# A minibinder for 6,7-dimethyl-8-ribityllumazine synthase

The target, 6,7-dimethyl-8-ribityllumazine synthase: MATERIGIVATRFHPEIMDPMLEEALAKAKELGVTVTKVCRVPGSFDLPLLAQQLLRREDVDGVVTLGALVTGETDHDQLIAYAAAEALTRLSLEYKKPVTLGITGPQQTYEQAVARIPRAGEIVESCVHMIRELRDL

The starting binder: SDSEPFEPDSLEDWDLIVDGRQLFKNILLKKIAENGVEEAPEEAARRLLSVREVFEALKRKFPGVPDSKLRRLARFIFRRFVGPGADDDQ

The predicted pose of the binder on its target:
Amino acid sequence: MATERIGIVATRFHPEIMDPMLEEALAKAKELGVTVTKVCRVPGSFDLPLLAQQLLRREDVDGVVTLGALVTGETDHDQLIAYAAAEALTRLSLEYKKPVTLGITGPQQTYEQAVARIPRAGEIVESCVHMIRELRDL
Amino acid sequence: SDSEPFEPDSLEDWDLIVDGRQLFKNILLKKIAENGVEEAPEEAARRLLSVREVFEALKRKFPGVPDSKLRRLARFIFRRFVGPGADDDQ
């Protein structure tokens, strides 16, 4: 079993997209042999930073995977949410000196495009694990 | 023109922002870890990283995207992180 330990924060909104995205992430973690210490669910992408911070504080979490989806036509605020969440997650990663992967898809995607992007969750987990390994090898 | 702001107008442009921001973060995270940085991340970015460095990394990651677009993207990512008082000479 690999020694990397990750936390995952996934939104609930759009469960037909987000539940399979979480399943893809968990399947990739299992494939890589890494421990998923904690899974947190939050209502939407604007809520991701608060729970990511809680996971980053844990000594048994080496990196955090965040998952969300922003679909066109839901609100005029989806671009604002994308900018705000990505900026907050970036700052948290750098503050805690642990990888935080930006697994929010969209904005400006249709529902069908969001479904097509479900497999990116696996790539996001791989990226997180890769960065944990790179930081350890410094 | 590479002097224009980067304004996303498609899903592909948003993909570039997300992937580019992730690349920026990963580069800076490694530099912070390597240098034992204690200042705020914005200050570390100004000291340890440049728009040109971000552009060169984007170019390696996205070889099919025009250079002028990647320069605008690099500037957009860097300025959004460092703040409105940031000037980059390159």

Every structure and binding effect we discuss comes from computation, and none has been measured.

## Helices 1 and 4

In round one, the binder bearing Ile32 to Gln and Glu34 to Tyr is predicted to engage the target far less tightly than the starting design, our template. Both sit late in helix 1, where Ile32 lies against the target's Leu94 and Lys97, and Glu34 against its Leu138. The variant has no reliable pose, but a polar amide plausibly suits that leucine poorly.

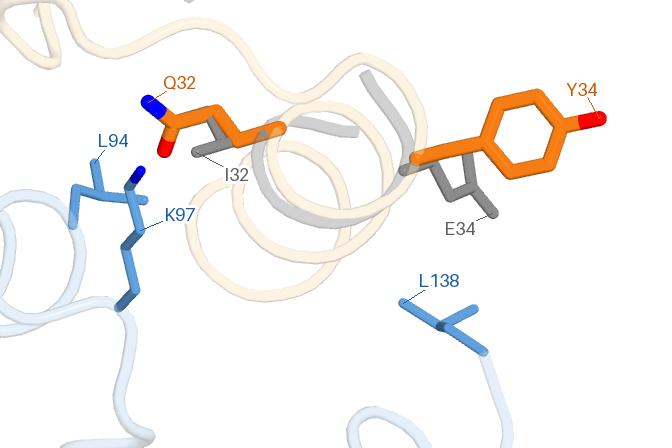
Ile32 to Gln and Glu34 to Tyr, overlaid on the earlier pose, with old side chains gray, new ones orange and the target's Leu94, Lys97 and Leu138 blue. In every panel, a dashed line is a polar contact in that particular model; only those that persist from model to model count as bonds in the text.

Round two brings Trp14 to Leu and Lys25 to Phe, and predicted binding is sharply down. In the template, Trp14 spans the target's Gln79, Ala82, Tyr83 and Pro107 and hydrogen-bonds to Gln108, while Lys25 bonds to the target's Val100 backbone. Neither new side chain can donate a hydrogen bond, which may be why the pose becomes uncertain.

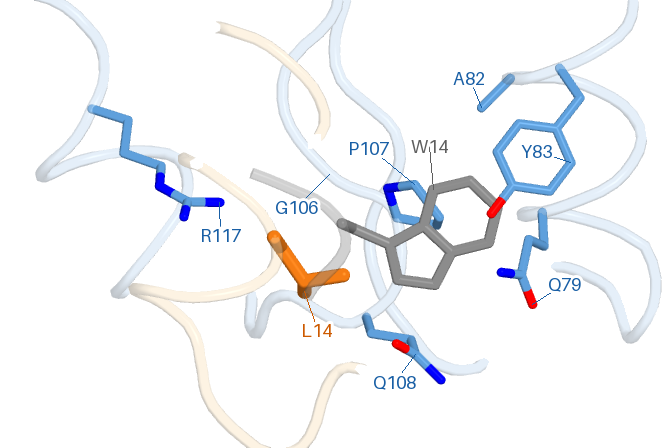
Trp14 to Leu, with target residues including Tyr83, Pro107 and Gln108.

Round three is Leu11 to Phe with Ile32 to Thr, and predicted affinity falls steeply. Leu11 nestles among the target's Gln108, Gln109, Gln113 and Arg117. We get no dependable pose, so we can only suspect that a ring crowds this spot, or that threonine is too small and polar for the target's Leu94.

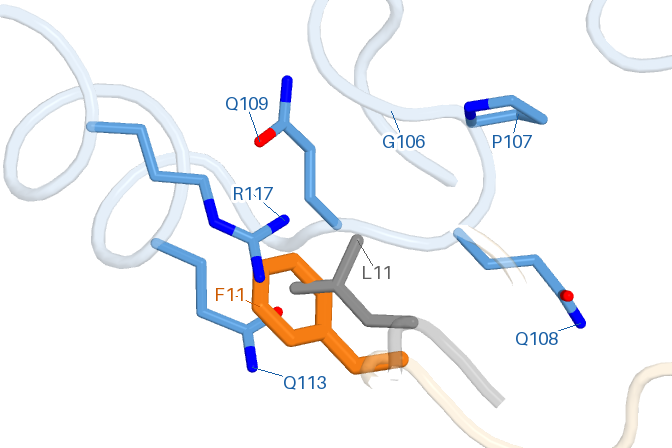
Leu11 to Phe, overlaid on the earlier pose, near the target's Gln108, Gln109, Gln113 and Arg117.

In round four, the binder with Lys30 to Glu and Glu34 to Leu is expected to hold less tightly than the template. Leu34 still touches the target's Leu138. But where Lys30 made a salt bridge with the target's Glu134, two negative charges now meet, so repulsion is the likelier cause.

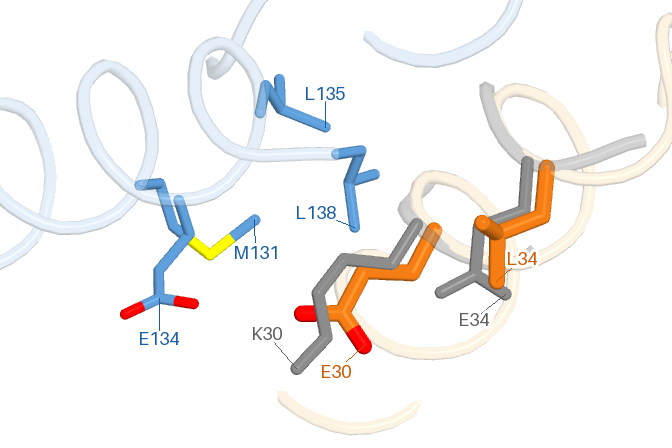
Lys30 to Glu and Glu34 to Leu, facing the target's Met131, Glu134, Leu135 and Leu138.

Round five pairs Asp15 to Asn with Phe81 to Tyr, and computed binding is far down. Asp15 forms salt bridges with the target's Arg117 and Arg120, and Phe81, in helix 4, rests on its Thr90, Arg91 and Leu94. Removing the charge or adding a hydroxyl could each be costly, and with the pose unresolved we cannot separate them.

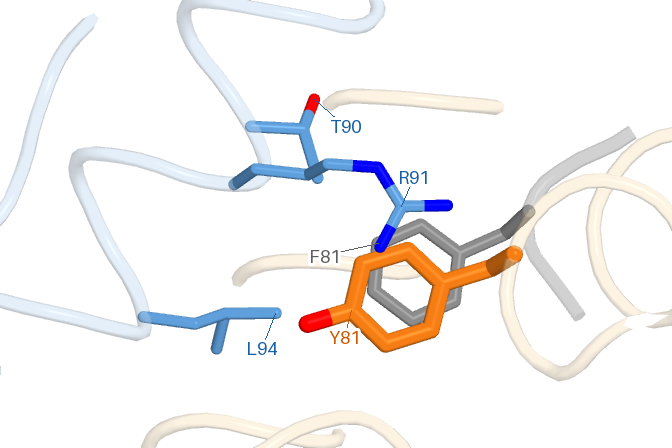
Phe81 to Tyr, beside the target's Thr90, Arg91 and Leu94.

## The loops and the neighboring helices

For round six, Asp9 to Asn with Val37 to Tyr, predicted affinity goes up. Both are loop positions, and their contacts explain little: residue 9 still only grazes the target's Gln108, and residue 37 keeps its backbone hydrogen bond to the target's Lys97. The binder's Glu38 gains a salt bridge to that lysine, which may help. This becomes our template.

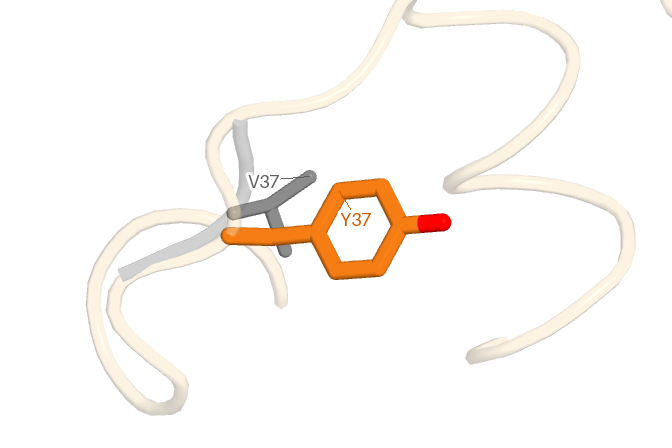
Val37 to Tyr, with no target residue near enough to draw.

In round seven, the binder carrying Leu11 to Ile and Glu43 to Ala is predicted to grip far less tightly. Ile11 keeps the target's Gln109 and Arg117 but loses Gln108 and Gln113. Position 43, in helix 2, has no lasting contact either way. Further off, the binder's Ile32 and Tyr37 let go of the target's Lys97, suggesting a shift in how the binder sits.

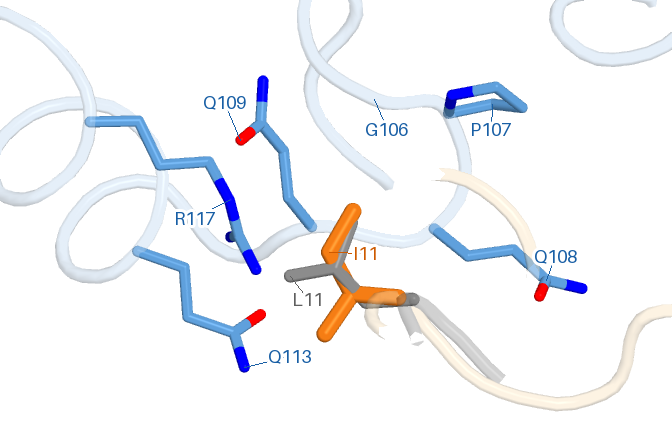
Leu11 to Ile, beside the target's Gly106 through Gln109, Gln113 and Arg117.

Round eight combines Tyr37 to Leu, Glu42 to Asp and Arg80 to Ile, and modelled binding drops a long way. The backbone bond at 37 survives. The shorter Asp42 keeps the salt bridge to the target's Arg91 but no longer packs against it, and uncharged Ile80 gives up the bridge to the target's Glu87. Either loss could contribute.

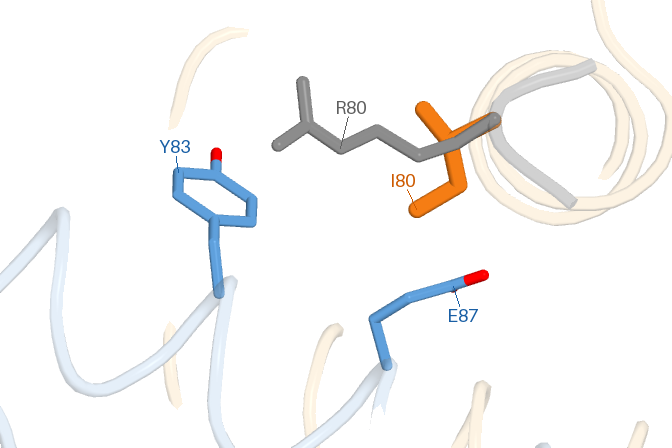
Arg80 to Ile, opposite the target's Tyr83 and Glu87.

## Helix 1 and its flanking loops

Round nine is Arg21 to Lys with Asn26 to Arg, and predicted affinity is much lower. Arg21 only brushes the target around Ala86 and Glu87, while Asn26 lies on its Met131. A long, charged arginine may fit badly against that methionine, though no trustworthy pose emerges to show it.

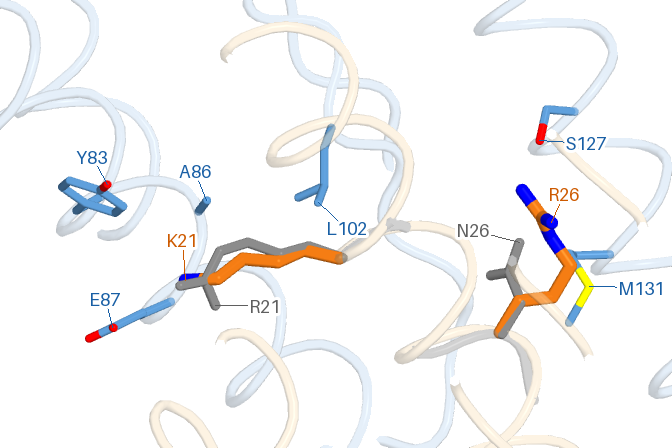
Arg21 to Lys and Asn26 to Arg, overlaid on the earlier pose, near target residues including Ala86, Glu87 and Met131.

In round ten, the binder with Leu11 to Ile and Tyr37 to Val is expected to bind less tightly than the template. Ile11 misses the target's Gln108, and the binder's Trp14 slips off the target's Ala82. Val37 keeps the backbone bond, but the binder's Glu38 loses its bridge to the target's Lys97.

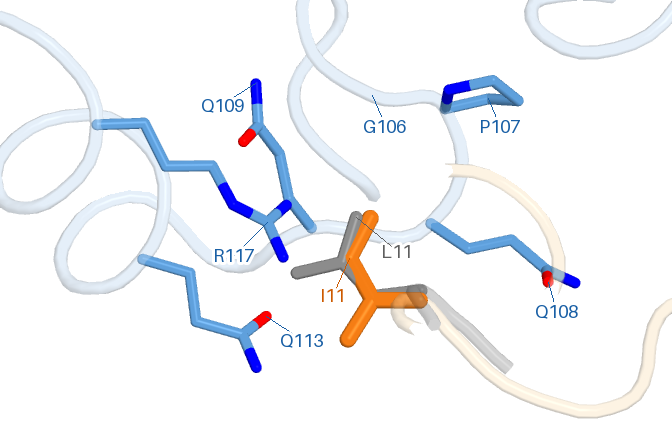
Leu11 to Ile, with target residues including Gln108, Gln109, Gln113 and Arg117.

Round eleven brings Trp14 to Tyr and Leu29 to Ala, and predicted binding is heavily down, with no settled pose. Tyrosine is aromatic but covers less surface than tryptophan. Alanine is probably too short to fill Leu29's place among the target's Leu94, Lys97, Pro99 and Leu135.

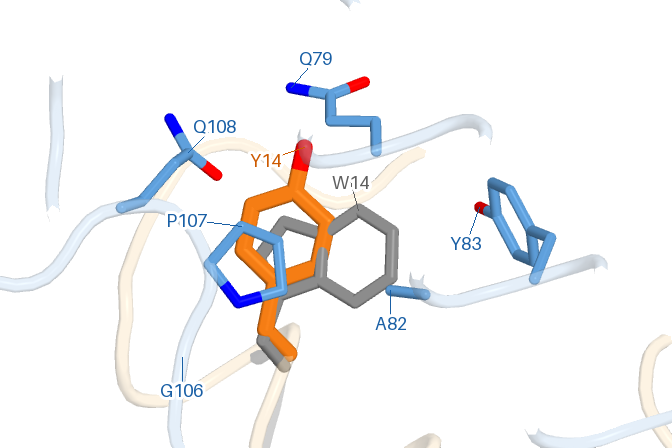
Trp14 to Tyr, overlaid on the earlier pose, near target residues including Tyr83, Pro107 and Gln108.

For round twelve, Leu11 to Ile, Gly36 to Asn and Tyr37 to Val, predicted affinity goes down. Ile11 reaches the target's Gln109 and Arg117 but not Gln108 or Gln113, and Val37 keeps its backbone bond. Loop position 36 stays clear of the target, and since the outcome resembles round ten, the asparagine seems to matter little.

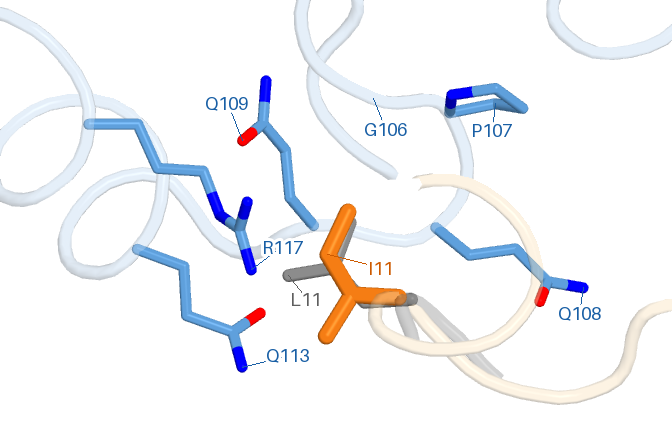
Leu11 to Ile, near the target's Gly106 through Gln109, Gln113 and Arg117.

In round thirteen, the binder bearing Ser10 to Gln and Leu29 to Phe is predicted to engage far less tightly, and its placement is uncertain. Ser10, in a loop, merely skims the target's Gln108, so suspicion falls on position 29. Taken with round eleven, this suggests a hydrophobic patch sized for leucine, although neither round tests that position alone.

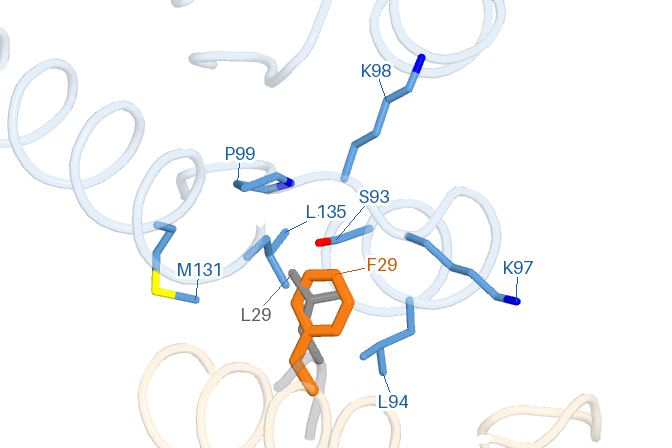
Leu29 to Phe, among target residues including Leu94, Lys97, Pro99 and Leu135.

## The surfaces around the target's Leu102 and Tyr83

Round fourteen pairs Gln22 to Ala with Phe76 to Leu, and computed binding is about flat, so the template stays. Ala22 loses the packing on the target's Thr101 and the hydrogen bond to its Leu102 backbone. Leu76, in helix 4, hardly reaches the target's Tyr83. The binder's Lys25 now leans on the target's Leu102, perhaps compensating.

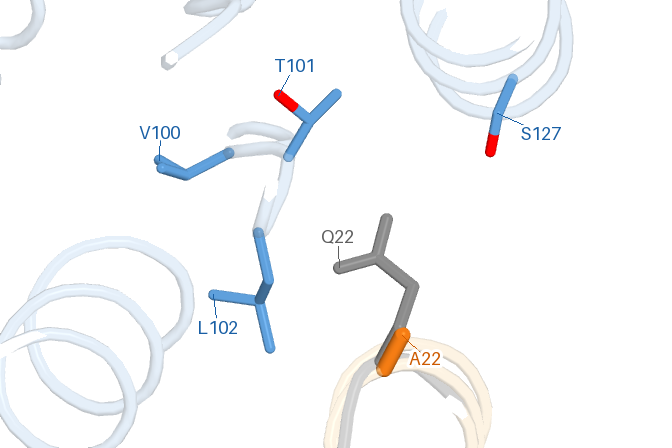
Gln22 to Ala, beside the target's Val100, Thr101, Leu102 and Ser127.

Round fifteen is Val18 to Ile with Arg80 to Glu, and predicted affinity falls. Where Val18 packed on the target's Leu102, Ile18 makes only glancing contact. Glu80 touches the target's Tyr83 but cannot salt-bridge to its Glu87, a plausible cost here as in round eight. The binder's Trp14 also loses the target's Ala82 and Tyr83.

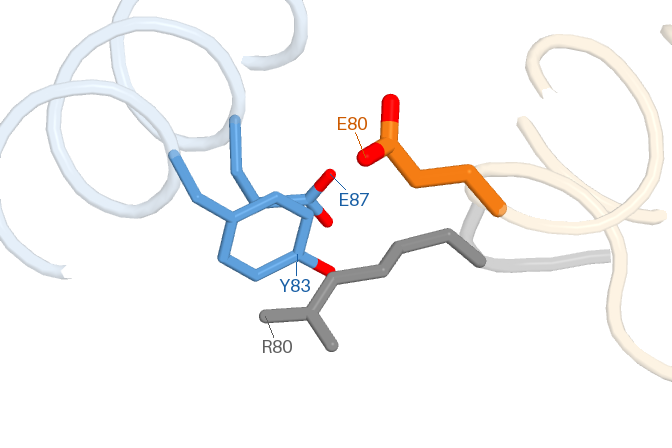
Arg80 to Glu, opposite the target's Tyr83 and Glu87.

In round sixteen, the binder carrying Leu11 to Ile, Ile17 to Leu and Tyr37 to Val is predicted to engage far more tightly. Ile11 trades the target's Gln113 for Gly106 and gains a backbone-to-backbone hydrogen bond with its Gln108. Val37 keeps its own backbone bond, though the binder's Asp15 and Glu38 lose bridges to the target's Arg120 and Lys97.

Notice that only Leu17 distinguishes this variant from round ten, so in this background it makes the difference. Like isoleucine, it packs on the target's Tyr83, so its own contacts do not say why. Its different branching may let helix 1 settle better. All three replacements enter the template.

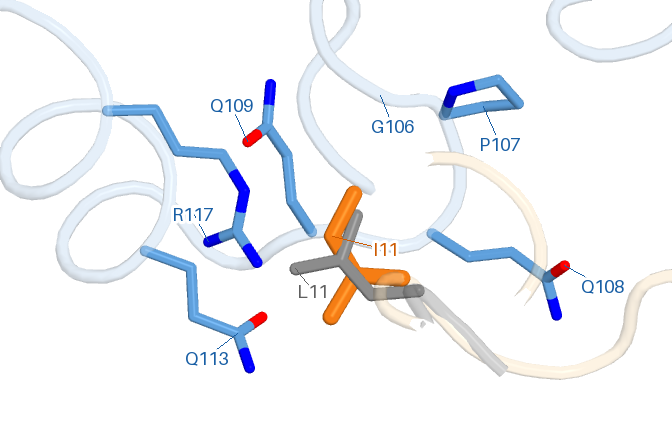
Leu11 to Ile, alongside target residues including Gly106, Gln108, Gln109 and Arg117.

Round seventeen brings Val18 to Ile and Gln22 to Asn, and predicted binding is up. This time Ile18 packs on the target's Leu102. The shorter Asn22 leaves the target's Thr101 but keeps the bond to its Leu102 backbone, and the binder's Lys25 gains packing on the target's Val100. A snugger fit along this strand may be the reason, and both replacements are kept.

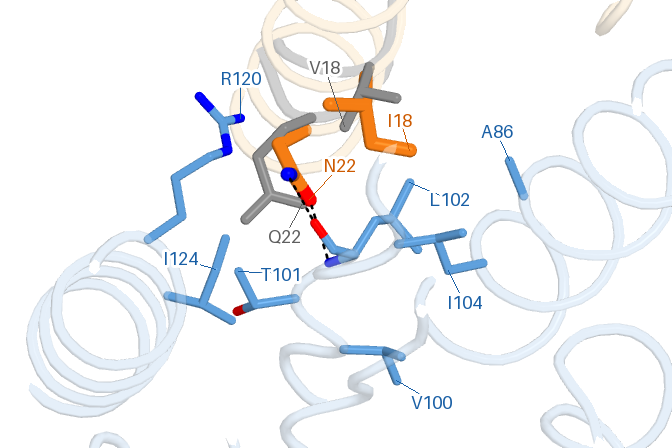
Gln22 to Asn and Val18 to Ile, with target residues including Val100, Thr101, Leu102 and Ile104.

## The whole interface

That last variant is the best overall, with a confidently modelled interface and far stronger predicted binding than the start. It carries Asp9 to Asn, Leu11 to Ile, Ile17 to Leu, Val18 to Ile and Gln22 to Asn.

Its sequence: SDSEPFEPNSIEDWDLLIDGRNLFKNILLKKIAENGVEEAPEEAARRLLSVREVFEALKRKFPGVPDSKLRRLARFIFRRFVGPGADDDQ

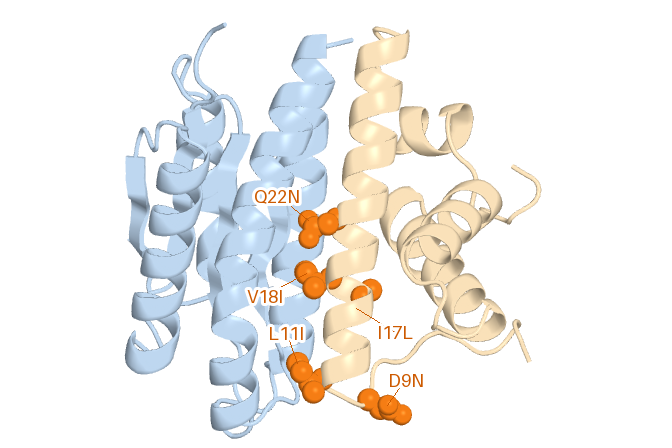
The final complex, with the target pale blue, the binder pale orange and side chains that differ from the start as orange spheres.

So what does this target want? The predictions favor a long binder helix with well-fitted hydrophobic side chains: Trp14 between the target's Tyr83 and Pro107, Leu17 on its Tyr83, Ile18 on its Leu102, and Leu29, Ile32 and helix 4's Phe81 around its Leu94. Ile11 pays off only in the company of Leu17.

They also favor complementary charge, with binder acids at 15, 19 and 42 facing the target's arginines, and Lys30 and Arg80 facing its glutamates. The binder's Asn22 and Lys25 supply hydrogen bonds to the target's backbone, although positions 22 and 76 tolerate being trimmed together.

Since replacements always came in groups, the cautions are inferences: avoid shrinking Trp14, resizing Leu29, making position 32 polar, or putting an acid at 30 or 80, opposite the target's own glutamates.